# Nanobody variants against Halorhodospira glutaredoxin

The target is glutaredoxin from Halorhodospira.

Target sequence: MSDERPAASPSEDPGEQRRLQRRIDRAVEGLVLYERPWCPFCMRVNLTLRSLGIDLERRDIGQDPQAARELEEQGGKRMVPCLYIPDGGAGQWLYESGDIAAYLSALVEELGPDTREG

Starting nanobody: QLQLVESGGGLVQAGGSMRLSCAASGFILPYTVGWHRQAPGKQRELVAKIGLVSTYYDDSVKGRFTISRDNTKNTVYLQMNSLKVEDTAVYYCAAVFRSYGRTLEYWGQGTQVTVSS

Predicted structure:
Amino acid sequence: MSDERPAASPSEDPGEQRRLQRRIDRAVEGLVLYERPWCPFCMRVNLTLRSLGIDLERRDIGQDPQAARELEEQGGKRMVPCLYIPDGGAGQWLYESGDIAAYLSALVEELGPDTREG
Amino acid sequence: QLQLVESGGGLVQAGGSMRLSCAASGFILPYTVGWHRQAPGKQRELVAKIGLVSTYYDDSVKGRFTISRDNTKNTVYLQMNSLKVEDTAVYYCAAVFRSYGRTLEYWGQGTQVTVSS
């Protein structure tokens, strides 16, 4: 057993992990991922969500014509993945899987210790 | 490579106001962006910074300066009110991204702010 791991590390304390998860859950309220099956870029975003412990609302534009219309009309283009980020107004429509992953990673980093198994 | 360009500096009388802009060449949203200043003969100091969920202000500027961001323009602003001669400095914008064992840090060239009495 390595002596480098502090006994009070937040990632190893079940109570601290639960508090961090609640902060994550609140911070991602209202985020919506627009996606479709067989999209490799969407798959990469989903892997990022799993690794960060993020559970958020999803809309499959291949199966939901209303979601496709919302994405095109409100976001400006019918492309996935796209992350809708509420901001009190019209919101932000963030395209590009790399930018979405960076945003989600930065959000979790700012809320506390890294929640990934890494 | 993210590039940052500061603008908005110049000469202003004490008690006046000025807004600095930090325009990024690309996607800035996941970065924590800070304004730093360096007065002649002094060390560079952090003035304010803005992340996704938090802001920070040095005690010397609290209540007078406001940092904000417009992510659609990839721009961060520093609104400076009730300026004092002591605020005279070169102001630098810096953007820092930390994740996945990576740290990316970018700096602008600086913009001069001169407060006259």

All structures and effects on binding described here are computed predictions, not laboratory measurements.

## CDR1 and the target helix

Round 1 makes the change P30Y in CDR1 (residues are numbered sequentially along each chain). The binder's Pro30 rests against Ala102, on a helix of the target. With P30Y, the complex is predicted to form far more readily, and this variant becomes the template, the design on which further changes are made. Tyr30 lies against target Asp99, Ala102 and Tyr103 and hydrogen-bonds to Asp99. The ring probably covers surface that proline cannot reach, while its hydroxyl suits the acidic residue at the edge.

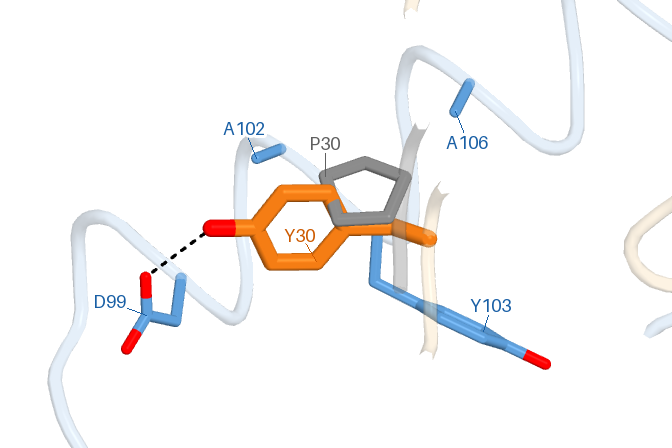
P30Y beside target Asp99, Ala102 and Tyr103, with the old side chain gray, the new one orange and target residues blue. The close-ups each come from a single predicted structure, whose polar contacts are dashed; the text counts only contacts that most of the models share.

Round 2 tries Y30L, replacing the ring that spans those three target residues. This change is predicted to decrease affinity sharply, so Tyr30 stays. Leu30 still touches target Asp99 and Tyr103, but the hydrogen bond and the Ala102 contact disappear, and the binder shifts on the target. Hydrophobicity alone seems insufficient here.

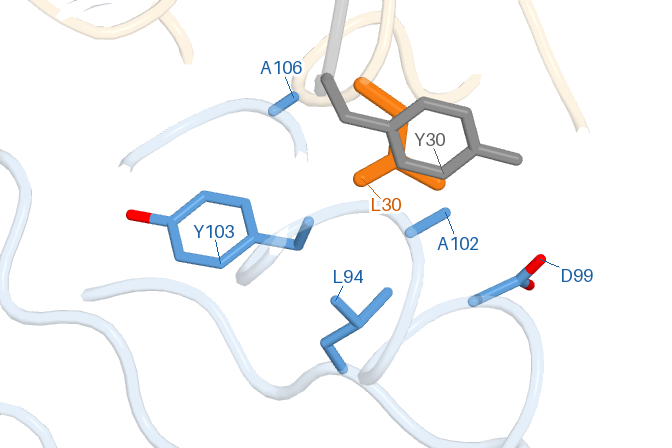
Y30L with target Asp99, Ala102 and Tyr103.

## CDR2 and CDR1 on either side of the site

Round 3 tests S54R in CDR2, where Ser54 hydrogen-bonds to target Glu110 through both backbone and side chain. In the model, the variant engages the target about as strongly as the template does, and it is not kept. Arg54 still bonds to Glu110 but brings its positive charge near target Arg23, so attraction and repulsion may cancel.

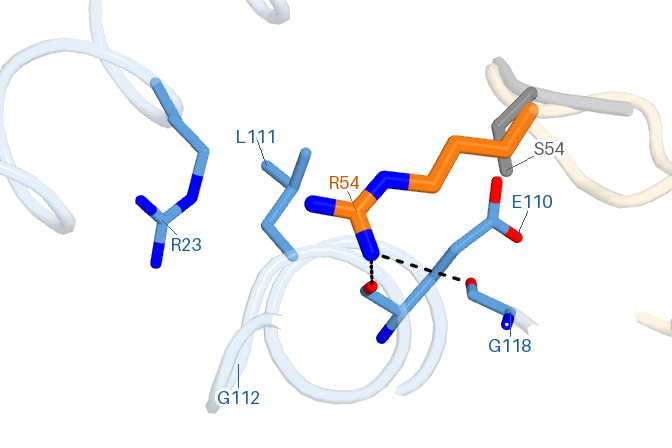
S54R with target Arg23, Glu110 and Leu111.

Round 4 makes L29I in CDR1, where Leu29 touches target Leu94 on a strand and Tyr103 on the helix. Predicted binding after L29I is stronger, and the change joins the template. Ile29 keeps both contacts and adds the target's strand residues Ile85 and Gln92, while binder Phe27 trades target Leu94 for Asp99. Leucine and isoleucine are the same size, so the gain likely comes from shape, with branching nearer the backbone fitting better between strands and helix.

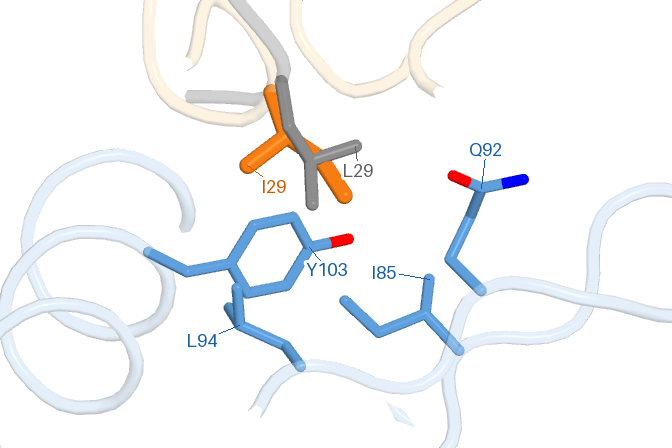
L29I among target Ile85, Gln92, Leu94 and Tyr103.

## CDR3 around target Ser105

Round 5 combines S99G+Y100M. The binder's Ser99 hydrogen-bonds to target Ser105, and its Tyr100 leans on the same residue. Swapping in this pair is expected to make a stronger binder, and both changes enter the template. Gly99 only grazes the helix, while Met100 lies against target Ala101 and Ala102 and bonds to Ser105 through its backbone. Glycine may let the loop settle closer, and flexible methionine may suit the small alanines, but the round cannot separate their contributions.

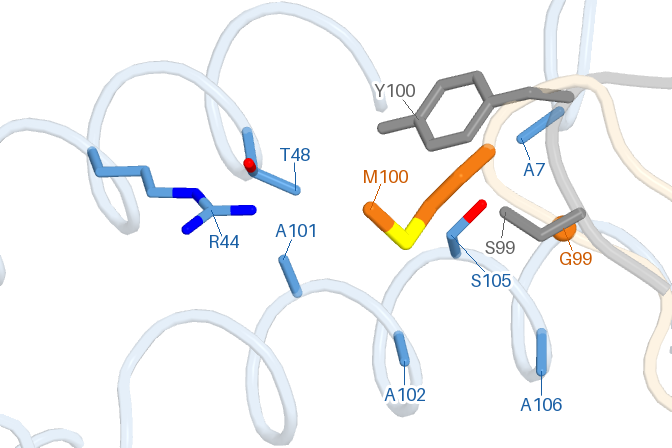
S99G+Y100M with target Ala101, Ala102, Ser105 and Ala106.

Round 6 puts G99Y at the glycine that skims target Ser105 and Ala106. The prediction flags G99Y as probably much looser than the template, which keeps Gly99. Tyr99 contacts Ser105, but binder Met100 loses its backbone bond to that residue and its contact with target Ala102. The bulky ring appears to hold the loop away from the helix.

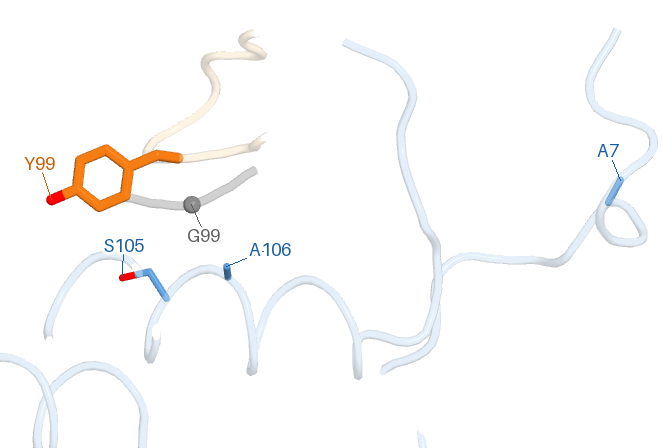
G99Y next to target Ser105 and Ala106.

Round 7 tries G101N at a binder glycine with no steady target contact. Upon this change, the modelled complex forms about as readily, and the template stands. Asn101 finds no lasting partner either, which probably explains the indifference.

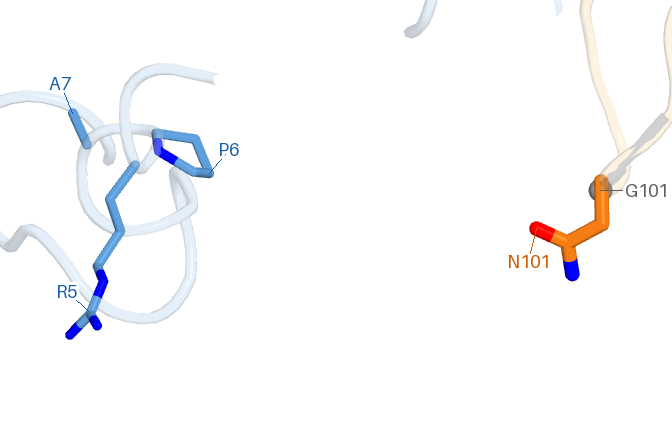
G101N with target Arg5, Pro6 and Ala7.

Round 8 tests R102I, where the binder's Arg102 makes no consistent contact with the target. The change does not appreciably alter predicted affinity and is set aside. Ile102 also stays out of the interface, suggesting that charge here matters little to binding.

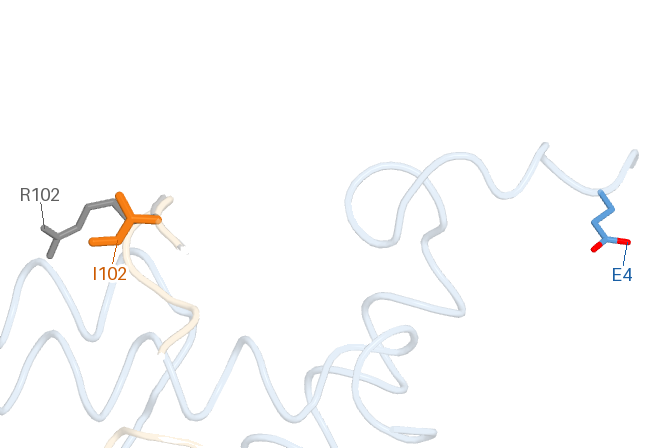
R102I with target Glu4.

Round 9 makes R98I, replacing an arginine that lies against target Glu109. The variant is computed to engage the target about as strongly as the template, which retains Arg98. Ile98 touches the same glutamate, so this contact does not seem to depend on opposite charges.

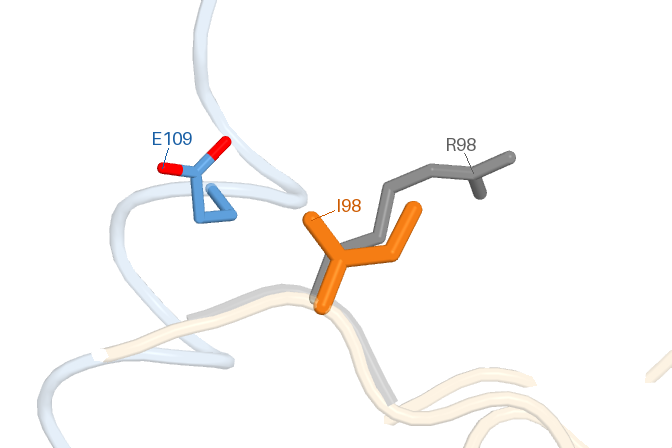
R98I beside target Glu109.

Round 10 tries M100L at the methionine that covers target Ala101 and Ala102 and bonds to Ser105. Modelled binding after M100L is about the same, and Met100 stays. Leu100 preserves the alanine contacts and the backbone bond, and also rests on Ser105. Either hydrophobic side chain appears able to cover this patch.

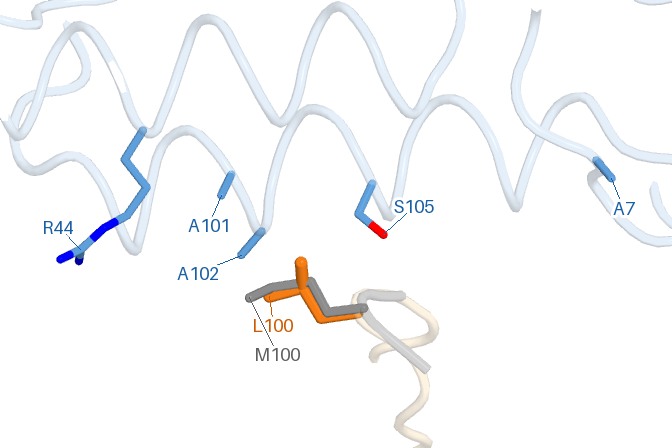
M100L with target Ala101, Ala102 and Ser105.

## The target's acidic residues Asp99 and Glu110

Round 11 tests F27R in CDR1, where Phe27 touches target Asp99. Swapping in arginine is predicted to leave an about equally good binder, so the template is unchanged. Arg27 forms a salt bridge with Asp99 and reaches target Leu94, and binder Thr72 gains a hydrogen bond to target Gln92. The cost of removing water from the charged groups may offset these additions.

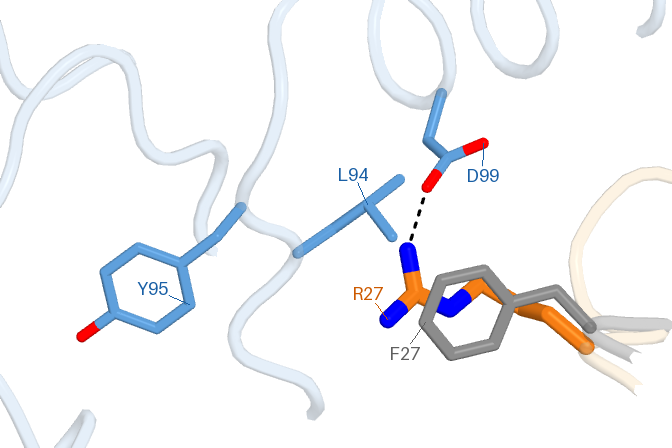
F27R with target Leu94, Tyr95 and Asp99.

Round 12 makes V53N in CDR2. Val53 sits against target Leu107 and Glu110, with a backbone hydrogen bond to the latter. V53N comes out of the prediction as probably looser than the template and is dropped. Asn53 keeps the backbone bond and adds a side-chain bond to Glu110, but valine's packing is gone, and binder Ser54 loses its own backbone bond to that glutamate. The new polar contact apparently does not repay those losses.

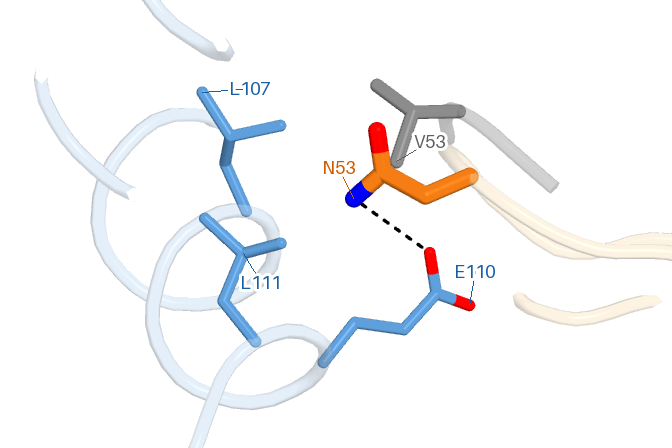
V53N beside target Leu107, Glu110 and Leu111.

Round 13 tries S54V at the serine that bonds twice to target Glu110. With valine, the complex is expected to form about as readily, and Ser54 remains. Val54 holds the backbone bond and rests against Glu110 in place of the hydroxyl's bond. Together with S54R, this suggests that the backbone matters more here than the side chain.

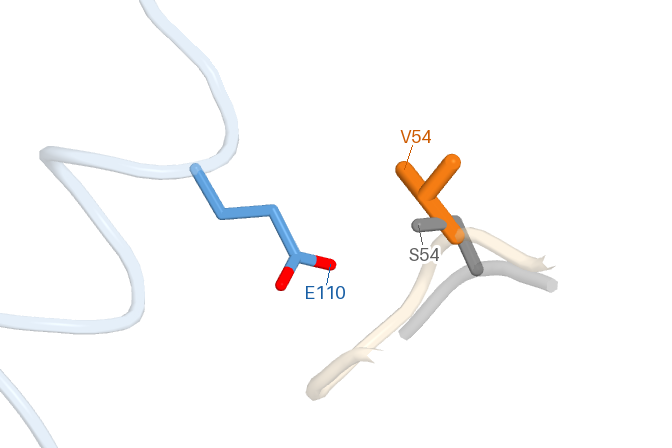
S54V beside target Glu110.

Round 14 tests T32N in CDR1, where Thr32 only brushes target Glu110. The change leaves computed affinity essentially unaltered and is not carried forward. Asn32 is just as peripheral, which may be why. Binder Arg98 comes near the like-charged target Arg116 and binder Val53 loses touch with target Leu107, with no evident cost.

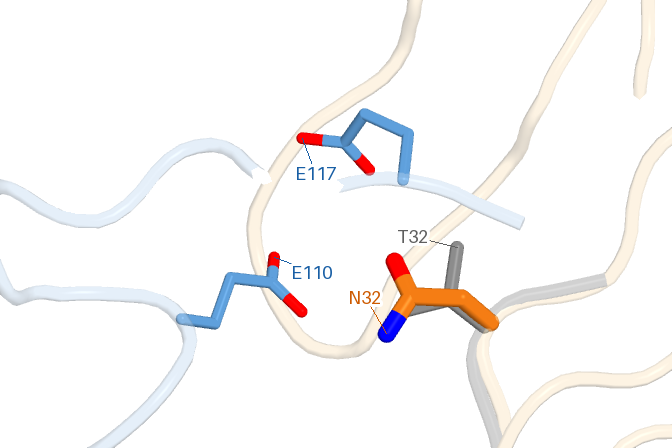
T32N with target Glu110 and Glu117.

## The loops along the helix face

Round 15 combines S54G+F97N. The binder's Ser54 bonds to target Glu110, and its CDR3 residue Phe97 covers target Ala102 and Ala106. This variant is predicted to engage the target far less strongly than the template, and neither change is kept. Gly54 retains the backbone bond, but Asn97 hardly reaches the alanines. Contacts also fall away in all three loops, including the bond from binder Met100 to target Ser105. Since position 54 tolerates other side chains, loss of the ring is the likelier cause, though neither change is tested alone and glycine could loosen CDR2.

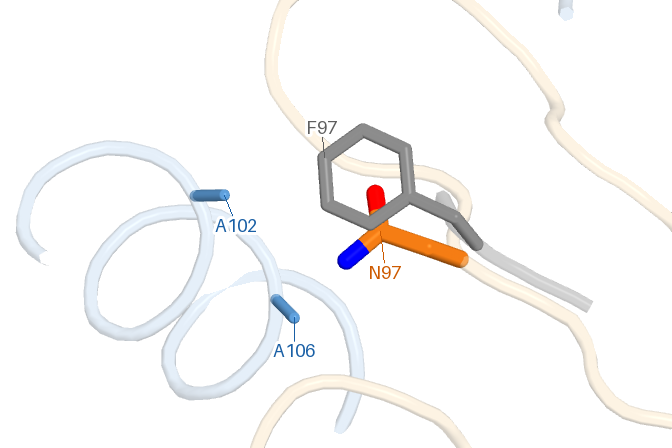
F97N with target Ala102 and Ala106.

Round 16 combines G99Y+G101Y in CDR3, where Gly99 lightly touches target Ser105 and Ala106 and Gly101 has no regular partner. Predicted binding after the pair is much weaker, and the template keeps both glycines. Tyr99 meets Ser105, Tyr101 finds no stable contact, and binder Met100 again loses its bond to target Ser105 and its contact with Ala102. The resemblance to round 6 suggests that G99Y is enough to explain the drop.

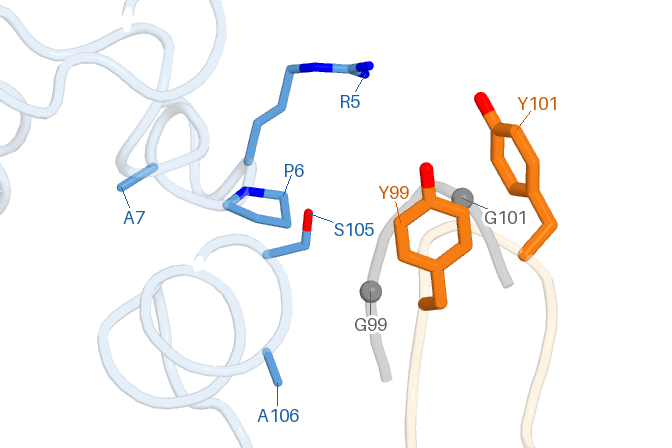
G99Y+G101Y with target Arg5, Pro6, Ala7, Ser105 and Ala106.

## The interface as a whole

The best design of the series is the template from round 5, carrying L29I+P30Y+S99G+Y100M. It is predicted to bind far better than the starting nanobody, and its interface is modelled with confidence.

Best design: QLQLVESGGGLVQAGGSMRLSCAASGFIIYYTVGWHRQAPGKQRELVAKIGLVSTYYDDSVKGRFTISRDNTKNTVYLQMNSLKVEDTAVYYCAAVFRGMGRTLEYWGQGTQVTVSS

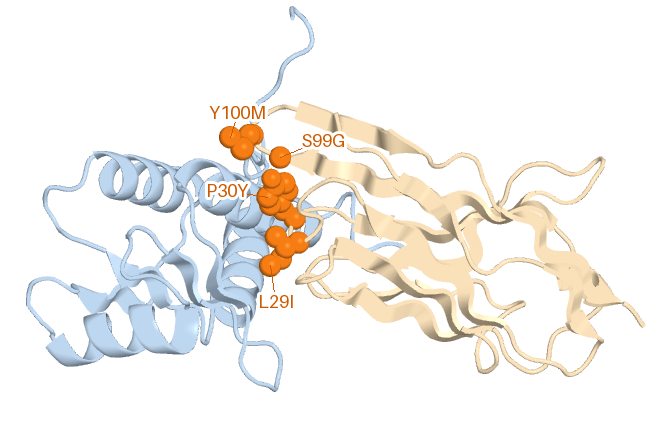
The whole final complex, with the target pale blue, the binder pale orange and side chains that differ from the start as orange spheres.

The predictions favor a binder that covers the alanine-rich face of the target helix with hydrophobic side chains and hydrogen-bonds to target Asp99, Ser105 and Glu110. In CDR1, they prefer tyrosine at 30, for its likely mix of reach and hydrogen bonding, and isoleucine at 29 between helix and strands. In CDR2, the backbone of residues 52 to 54 holds target Glu110, while binder Val53 and the unvaried Leu52 supply nonpolar packing. In CDR3, the favored arrangement is glycine at 99, methionine or leucine at 100, and probably a large hydrophobic ring at 97.

Binder positions 27, 32, 54, 98, 101 and 102 accept the single changes tried without a clear predicted gain or loss. The models argue against proline or leucine at 30, a bulky ring at 99, asparagine at 53, and the S54G+F97N pair. They also suggest that an added salt bridge or hydrogen bond need not help, especially when it displaces existing packing or backbone bonds.